The starting design is a nanobody (VHH) against a MaoC family dehydratase from Pseudomonadota.

Target: MELSNFKELAGHVGHAFSPSGWEEITQERIDRFAAVTGDNNWYHLDAERAARELPGGRTLAHGLLTLALVPGLSSQIFRVTAHGRALNYGYEKLRFPEPVESGDRLRLHMEVTHAEPDRGGLMIRRNFKMEIEGKRRPGLVADALTLAY

Starting design: EVQLVESGGGLVQPGGSLRLSCAASGFTFKNHGMYWVRQAPGKGLEWVATIQNIENKTFYVDSVKGRFTISRDNAKKSLYLQMNSLRAEDTAVYYCARKDTLGWYKNFNVRGFDYRGQGTLVTVSS

Predicted complex (target, then binder):
Amino acid sequence: MELSNFKELAGHVGHAFSPSGWEEITQERIDRFAAVTGDNNWYHLDAERAARELPGGRTLAHGLLTLALVPGLSSQIFRVTAHGRALNYGYEKLRFPEPVESGDRLRLHMEVTHAEPDRGGLMIRRNFKMEIEGKRRPGLVADALTLAY
Amino acid sequence: EVQLVESGGGLVQPGGSLRLSCAASGFTFKNHGMYWVRQAPGKGLEWVATIQNIENKTFYVDSVKGRFTISRDNAKKSLYLQMNSLRAEDTAVYYCARKDTLGWYKNFNVRGFDYRGQGTLVTVSS
């Protein structure tokens, strides 16, 4: 879906958006996220120990990596063509119900749930779910708050 | 119902070889990492090998590296362990196993193998 500006999402409250494409979470991506954030816990990085000790036998993606992927995957759901300012105001109800493991494929689902005037702009609430291929529970659920002008 | 049935155990001389098989049913085999574990007489379970369900990556306990090979056939829902250059310390009951992935919801400290078969005895003796 292509929109002129971010505020046009307000016209799509309850709209059934097509999900993003599938995105593979490689060990190389997990390693890079660990390096950039400094979260070097063994269960993200040590493939041999994960194979022995973790329930799935694979390393885990950081929960915050899964969240950090949302803006990029969201661009596969809709695009904005016009210039404007949109601020990442925050997240609410952020949960990581199912661990994302190295090699998993993720797909983002989006619903616009609310939009209202706020702070001289438009506060847009979106519900996100990160589907994991072959797993019943999502890897992330969150409400994103975006302040658009 | 999850079922795992091991076979191929027996008596073998040191330096010999055996191939263990495991028939799986009651779950989507290709979606799970699979394990071989063993229990020597009077000892606890020891992890032996893992084969992941993605990219078929394999991992081994140090004591068997270079001697044992784990493999799988998803079409036949079967898991294998080729054991070469067998030693007396490899004597154990060998179990095909799968972990319960719901352990993450309870806490990070999930341990053990929730699903395993009856086992197959491997005896390495002169």

Structures and outcomes alike come from computation, and nothing here is measured in an assay. Numbering runs sequentially along each chain, not by an antibody scheme.

The binder sits across a target helix and nearby loops. Binder W47, T50 and F59 cover helix residues A47, E48, A51 and R52, and binder K65 forms a salt bridge with that E48. In CDR2, Q52 and I54 lean on target R58. In CDR3, K99 meets target P55, W104 rests on target L60 and P99, and Y105 on target P97.

## Mutant 1: R111G

Introduced into the binder, R111G leaves predicted affinity about the same. Neither residue makes a steady target contact from this CDR3 position, although binder Y105 gains packing against target P99. The starting design remains the baseline.

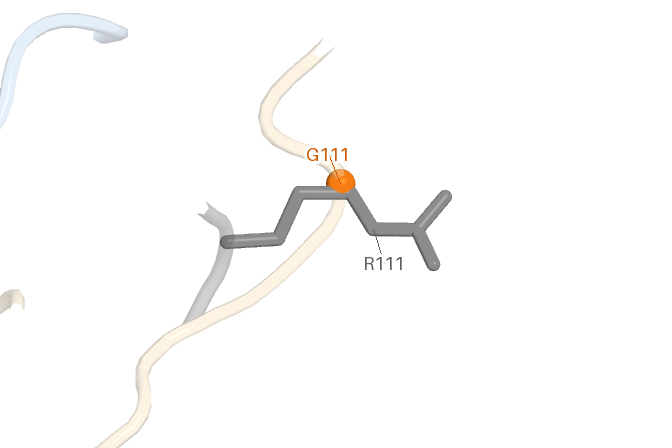
R111G, with the old side chain gray and the new orange; target residues, otherwise blue, are too distant to appear. The close-ups each come from a single predicted structure, whose polar contacts are dashed; the discussion ignores those that don't recur across predictions.

## Mutant 2: Y105L

In the model, Y105L renders the binder less sticky toward the target. The tyrosine lies against target P97, and aromatic rings often pair well with proline. Leucine may lose that fit, but the mutant cannot be placed reliably enough to tell.

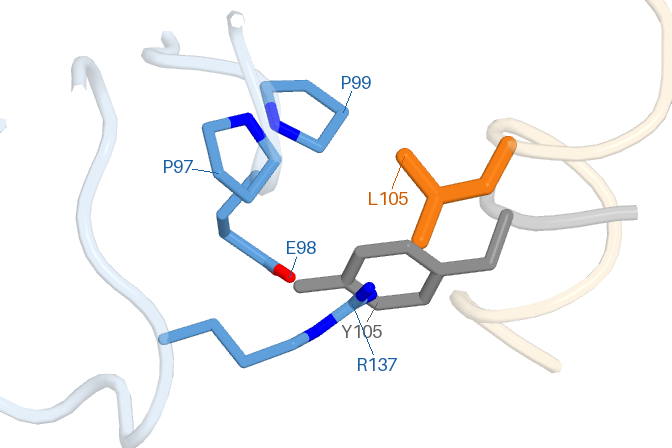
Y105L beside target P97, E98, P99 and R137.

## Mutant 3: T50Y+W104Y

Compared with the baseline, T50Y+W104Y produces looser predicted binding. In CDR2, T50 both touches target A51 and hydrogen-bonds to its backbone, while binder W104 covers target L60 and P99. The mutant's placement is uncertain, and this pair alone cannot apportion the loss.

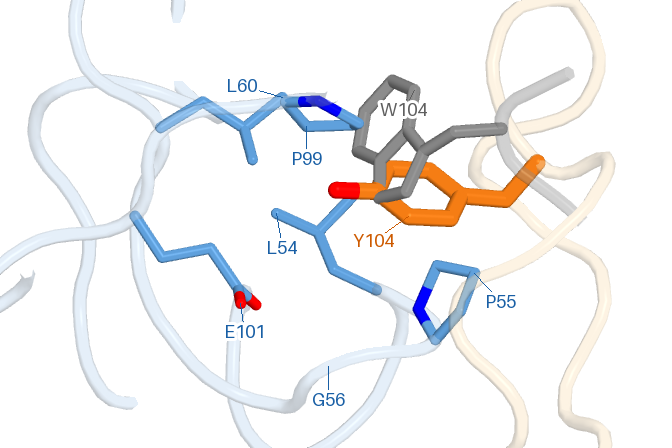
W104Y beside target L54, P55, L60, P99 and E101.

## Mutant 4: F108I

For F108I, the computed verdict is neutral. The CDR3 phenylalanine sits against target Y43 and L54, whereas isoleucine holds no lasting contact, so that packing appears dispensable. The baseline keeps F108.

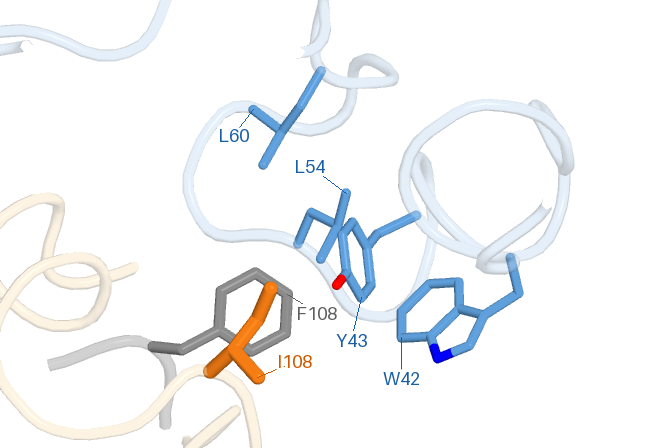
F108I with target W42, Y43, L54 and L60.

## Mutant 5: T50Y

Introduced alone, T50Y compromises predicted affinity, so it could account for the loss in mutant 3. Again no dependable pose emerges. Threonine fits close against the target helix at A51, where a bulky ring probably lacks room.

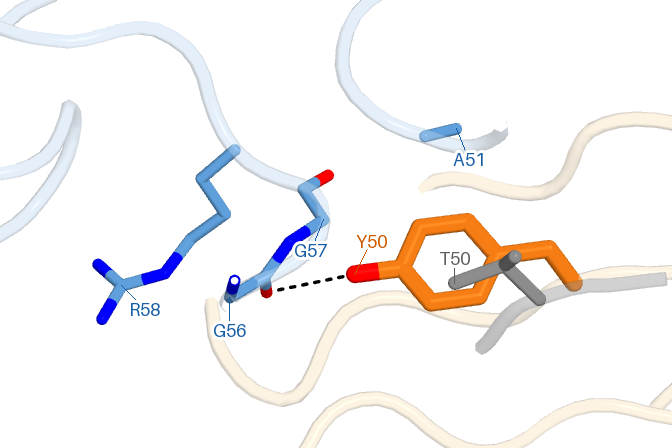
T50Y near target A51, G56, G57 and R58.

## Mutant 6: G33A+L102D

G33A+L102D renders the modelled binder stickier and becomes the baseline. In CDR1, A33 brushes target G56 and G57, where glycine had no steady contact. CDR3 position 102 stays off the target with either residue. Binder T101 gains packing on target P55, though binder Y35 loses its hydrogen bond to the target G57 backbone and binder D62 nears the like-charged target E48.

The methyl may fill a small gap, or aspartate may suit an exposed site better than leucine. Neither substitution can be credited separately.

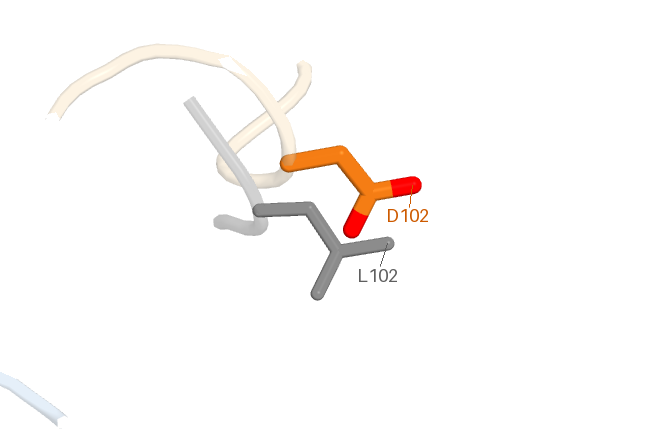
L102D, with no target residue near enough to draw.

## Mutant 7: I54V+Y105P

Against the new baseline, I54V+Y105P produces equivalent predicted binding and is not kept. The shorter valine retains target R58 but loses target G103. Binder Y105, which in this baseline hydrogen-bonds to target R137, gives way to a proline resting on target P55. Binder W104 leaves P55 and bonds to the target F96 backbone, so gains may offset losses.

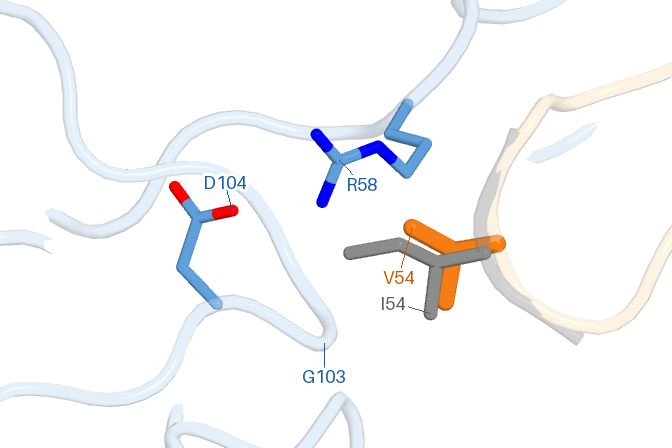
I54V beside target R58, G103 and D104.

## Mutant 8: R111G

R111G is evaluated on the current baseline. Predicted verdict: neutral. The arginine now grazes target E53 and glycine does not, a difference that seems to matter little. R111 stays.

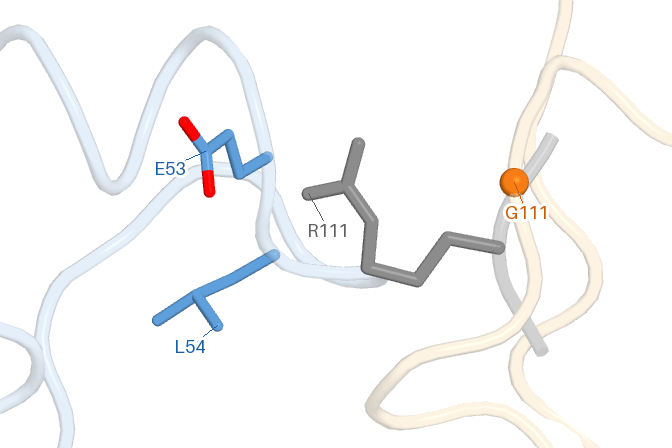
R111G near target E53 and L54.

## Mutant 9: G103N

Introduced into CDR3, G103N improves predicted affinity and is carried forward. Glycine has no steady contact, and asparagine only skims target R137. The larger change is at binder Y105, which gains a hydrogen bond to the target F96 backbone and packing against P97 and P99. Replacing a flexible glycine plausibly settles the loop and positions this tyrosine.

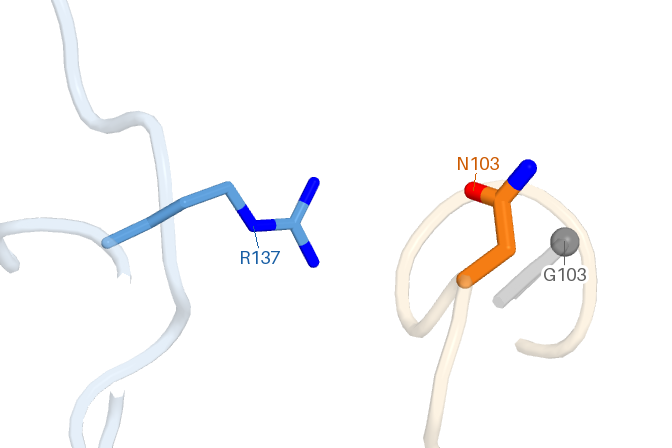
G103N with target R137.

## Mutant 10: D100R

D100R is predicted to make the binder less sticky. The CDR3 aspartate lightly touches target P55, while arginine finds no steady partner. Binder Y105 also comes off target P97. The charge reversal may disturb the loop enough to outweigh the relief of a like-charge pairing between binder R111 and target R49.

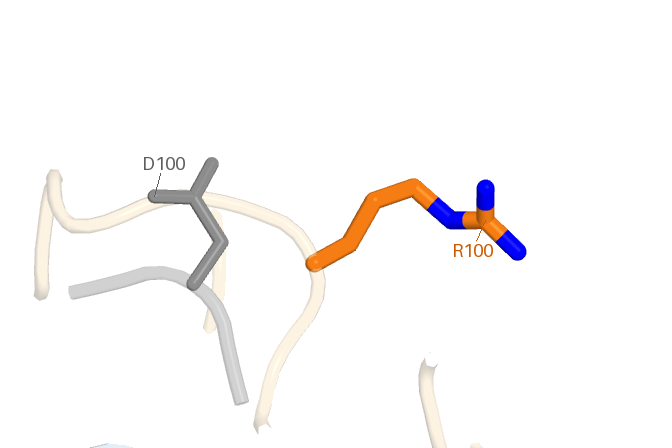
D100R, with no target residue within drawing range.

## Mutant 11: V110R

Compared with the baseline, V110R produces tighter predicted binding and is kept. Both side chains only graze target E53, but binder W104 gains a hydrogen bond to target E101. A positive charge may suit this acidic neighbourhood or shift CDR3 favorably, although no new salt bridge appears.

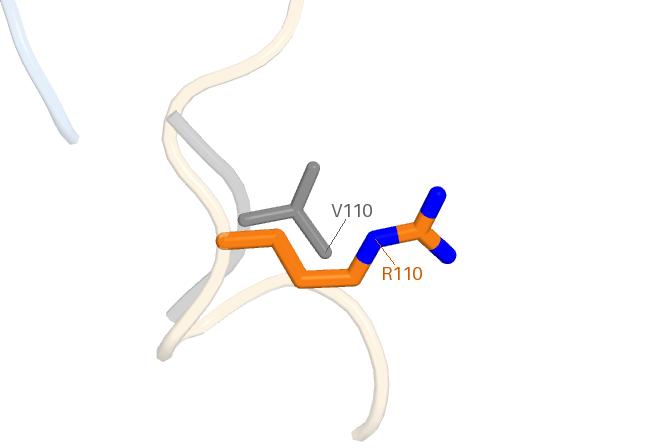
V110R, with no target residue close enough to show.

## Mutant 12: Y35L+Y105M

For Y35L+Y105M, the computed verdict is a loss. In CDR1, leucine gives up the tyrosine's light contacts with target A51 and L54 through G57. Binder Y105 bonds to the target F96 backbone and lies along P97, E98 and P99, whereas methionine merely brushes F96 and P97. Binder K99 also rearranges its hydrogen bonds. Losing the ring at 105 is a plausible cause, but is not isolated.

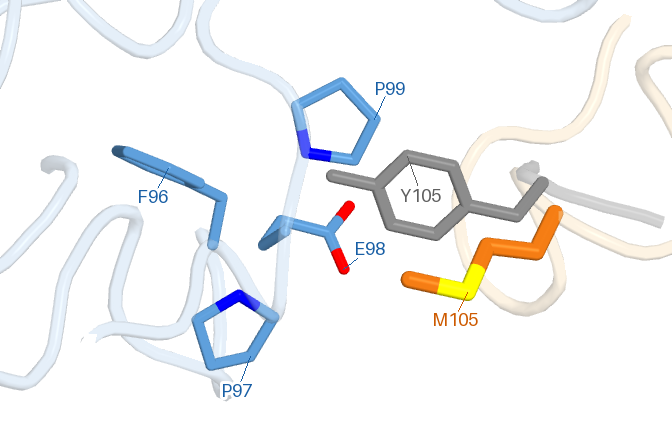
Y105M alongside target F96, P97, E98 and P99.

## Mutant 13: N53Y+F59Y

Introduced together into CDR2, N53Y+F59Y compromises predicted affinity. Y53 hydrogen-bonds to target R58, where asparagine only skims G56 and R58. Binder Y59 covers target A47, E48 and A51 just as phenylalanine does. These contacts do not explain the loss.

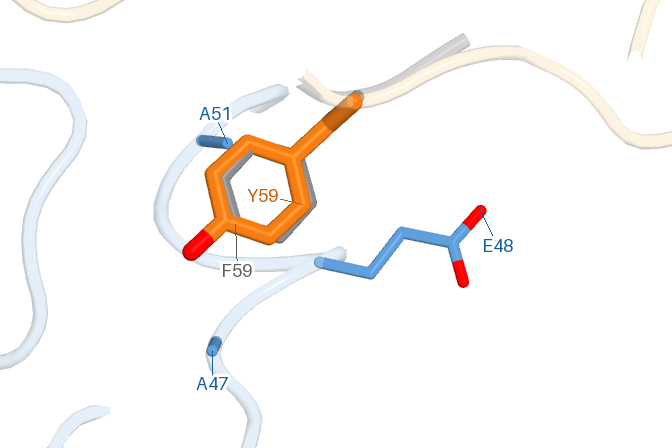
F59Y against target A47, E48 and A51.

## Mutant 14: I54N+W104V

In the model, I54N+W104V renders the binder far less sticky. Polar asparagine loses the isoleucine's packing on target R58 and G103. Valine keeps only target P99, giving up P55, L60 and the hydrogen bond to E101. Stripping nonpolar contact from two patches probably explains the large drop, despite new contacts from binder Y35 and F108.

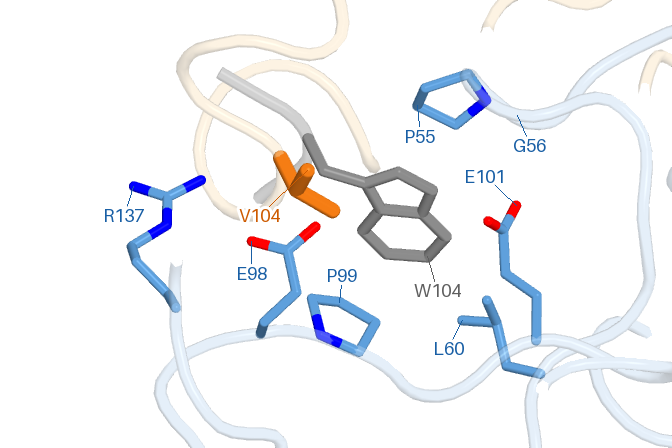
W104V among target P55, L60, P99 and E101.

## Mutant 15: W104Y

Compared with the baseline, W104Y produces equivalent predicted binding. Tyrosine still covers target P55, L60 and P99 but lacks the bond to E101, suggesting that aromatic coverage matters more than that bond. This tolerance also fits T50Y driving the loss in mutant 3, though the background differs. W104 stays.

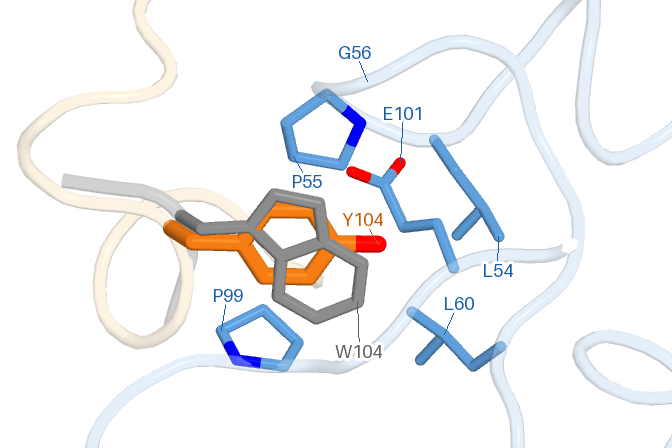
W104Y with target P55, L60, P99 and E101.

## Mutant 16: D102M

D102M is evaluated. Predicted verdict: neutral. Neither side chain engages the target steadily, and the position seems to accept both charged and nonpolar residues. The baseline keeps D102.

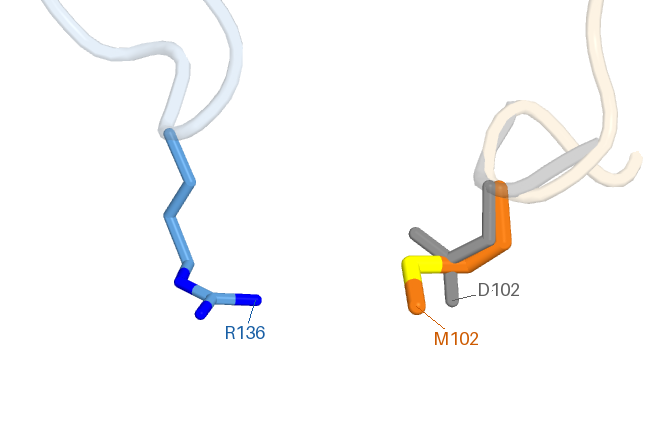
D102M near target R136.

## The resulting design

The best design carries G33A+L102D+G103N+V110R. Its predicted binding is far better than the starting design's, and its interface is modelled with moderate confidence.

Final sequence: EVQLVESGGGLVQPGGSLRLSCAASGFTFKNHAMYWVRQAPGKGLEWVATIQNIENKTFYVDSVKGRFTISRDNAKKSLYLQMNSLRAEDTAVYYCARKDTDNWYKNFNRRGFDYRGQGTLVTVSS

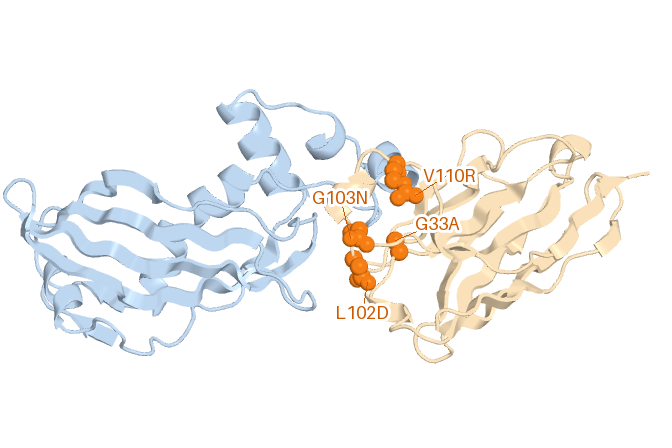
The final complex, with the target pale blue, the binder pale orange and side chains that differ from the start as orange spheres.

## What the target wants

The predictions favor aromatic CDR3 side chains on the target's proline-bearing loops: tryptophan or tyrosine at binder 104 over target P55, L60 and P99, and tyrosine at binder 105 along target F96 through P99. Proline at 105 is tolerated alongside I54V. Binder D100, N103 and R110 seem to support these rings indirectly, and A33 with D102 is favored as a pair.

On the target helix, the favored binder keeps a small hydrogen-bonding T50, together with W47, F59 and the K65 salt bridge. Binder Q52 and K99 bond to the target backbone, and a branched nonpolar residue at binder 54 rests on target R58. Binder positions 102, 108 and 111 show some latitude.

The predictions argue against a bulky ring at binder 50, arginine at 100 and leucine at 105. They also disfavor the pairs Y35L+Y105M, N53Y+F59Y and, most strongly, I54N+W104V.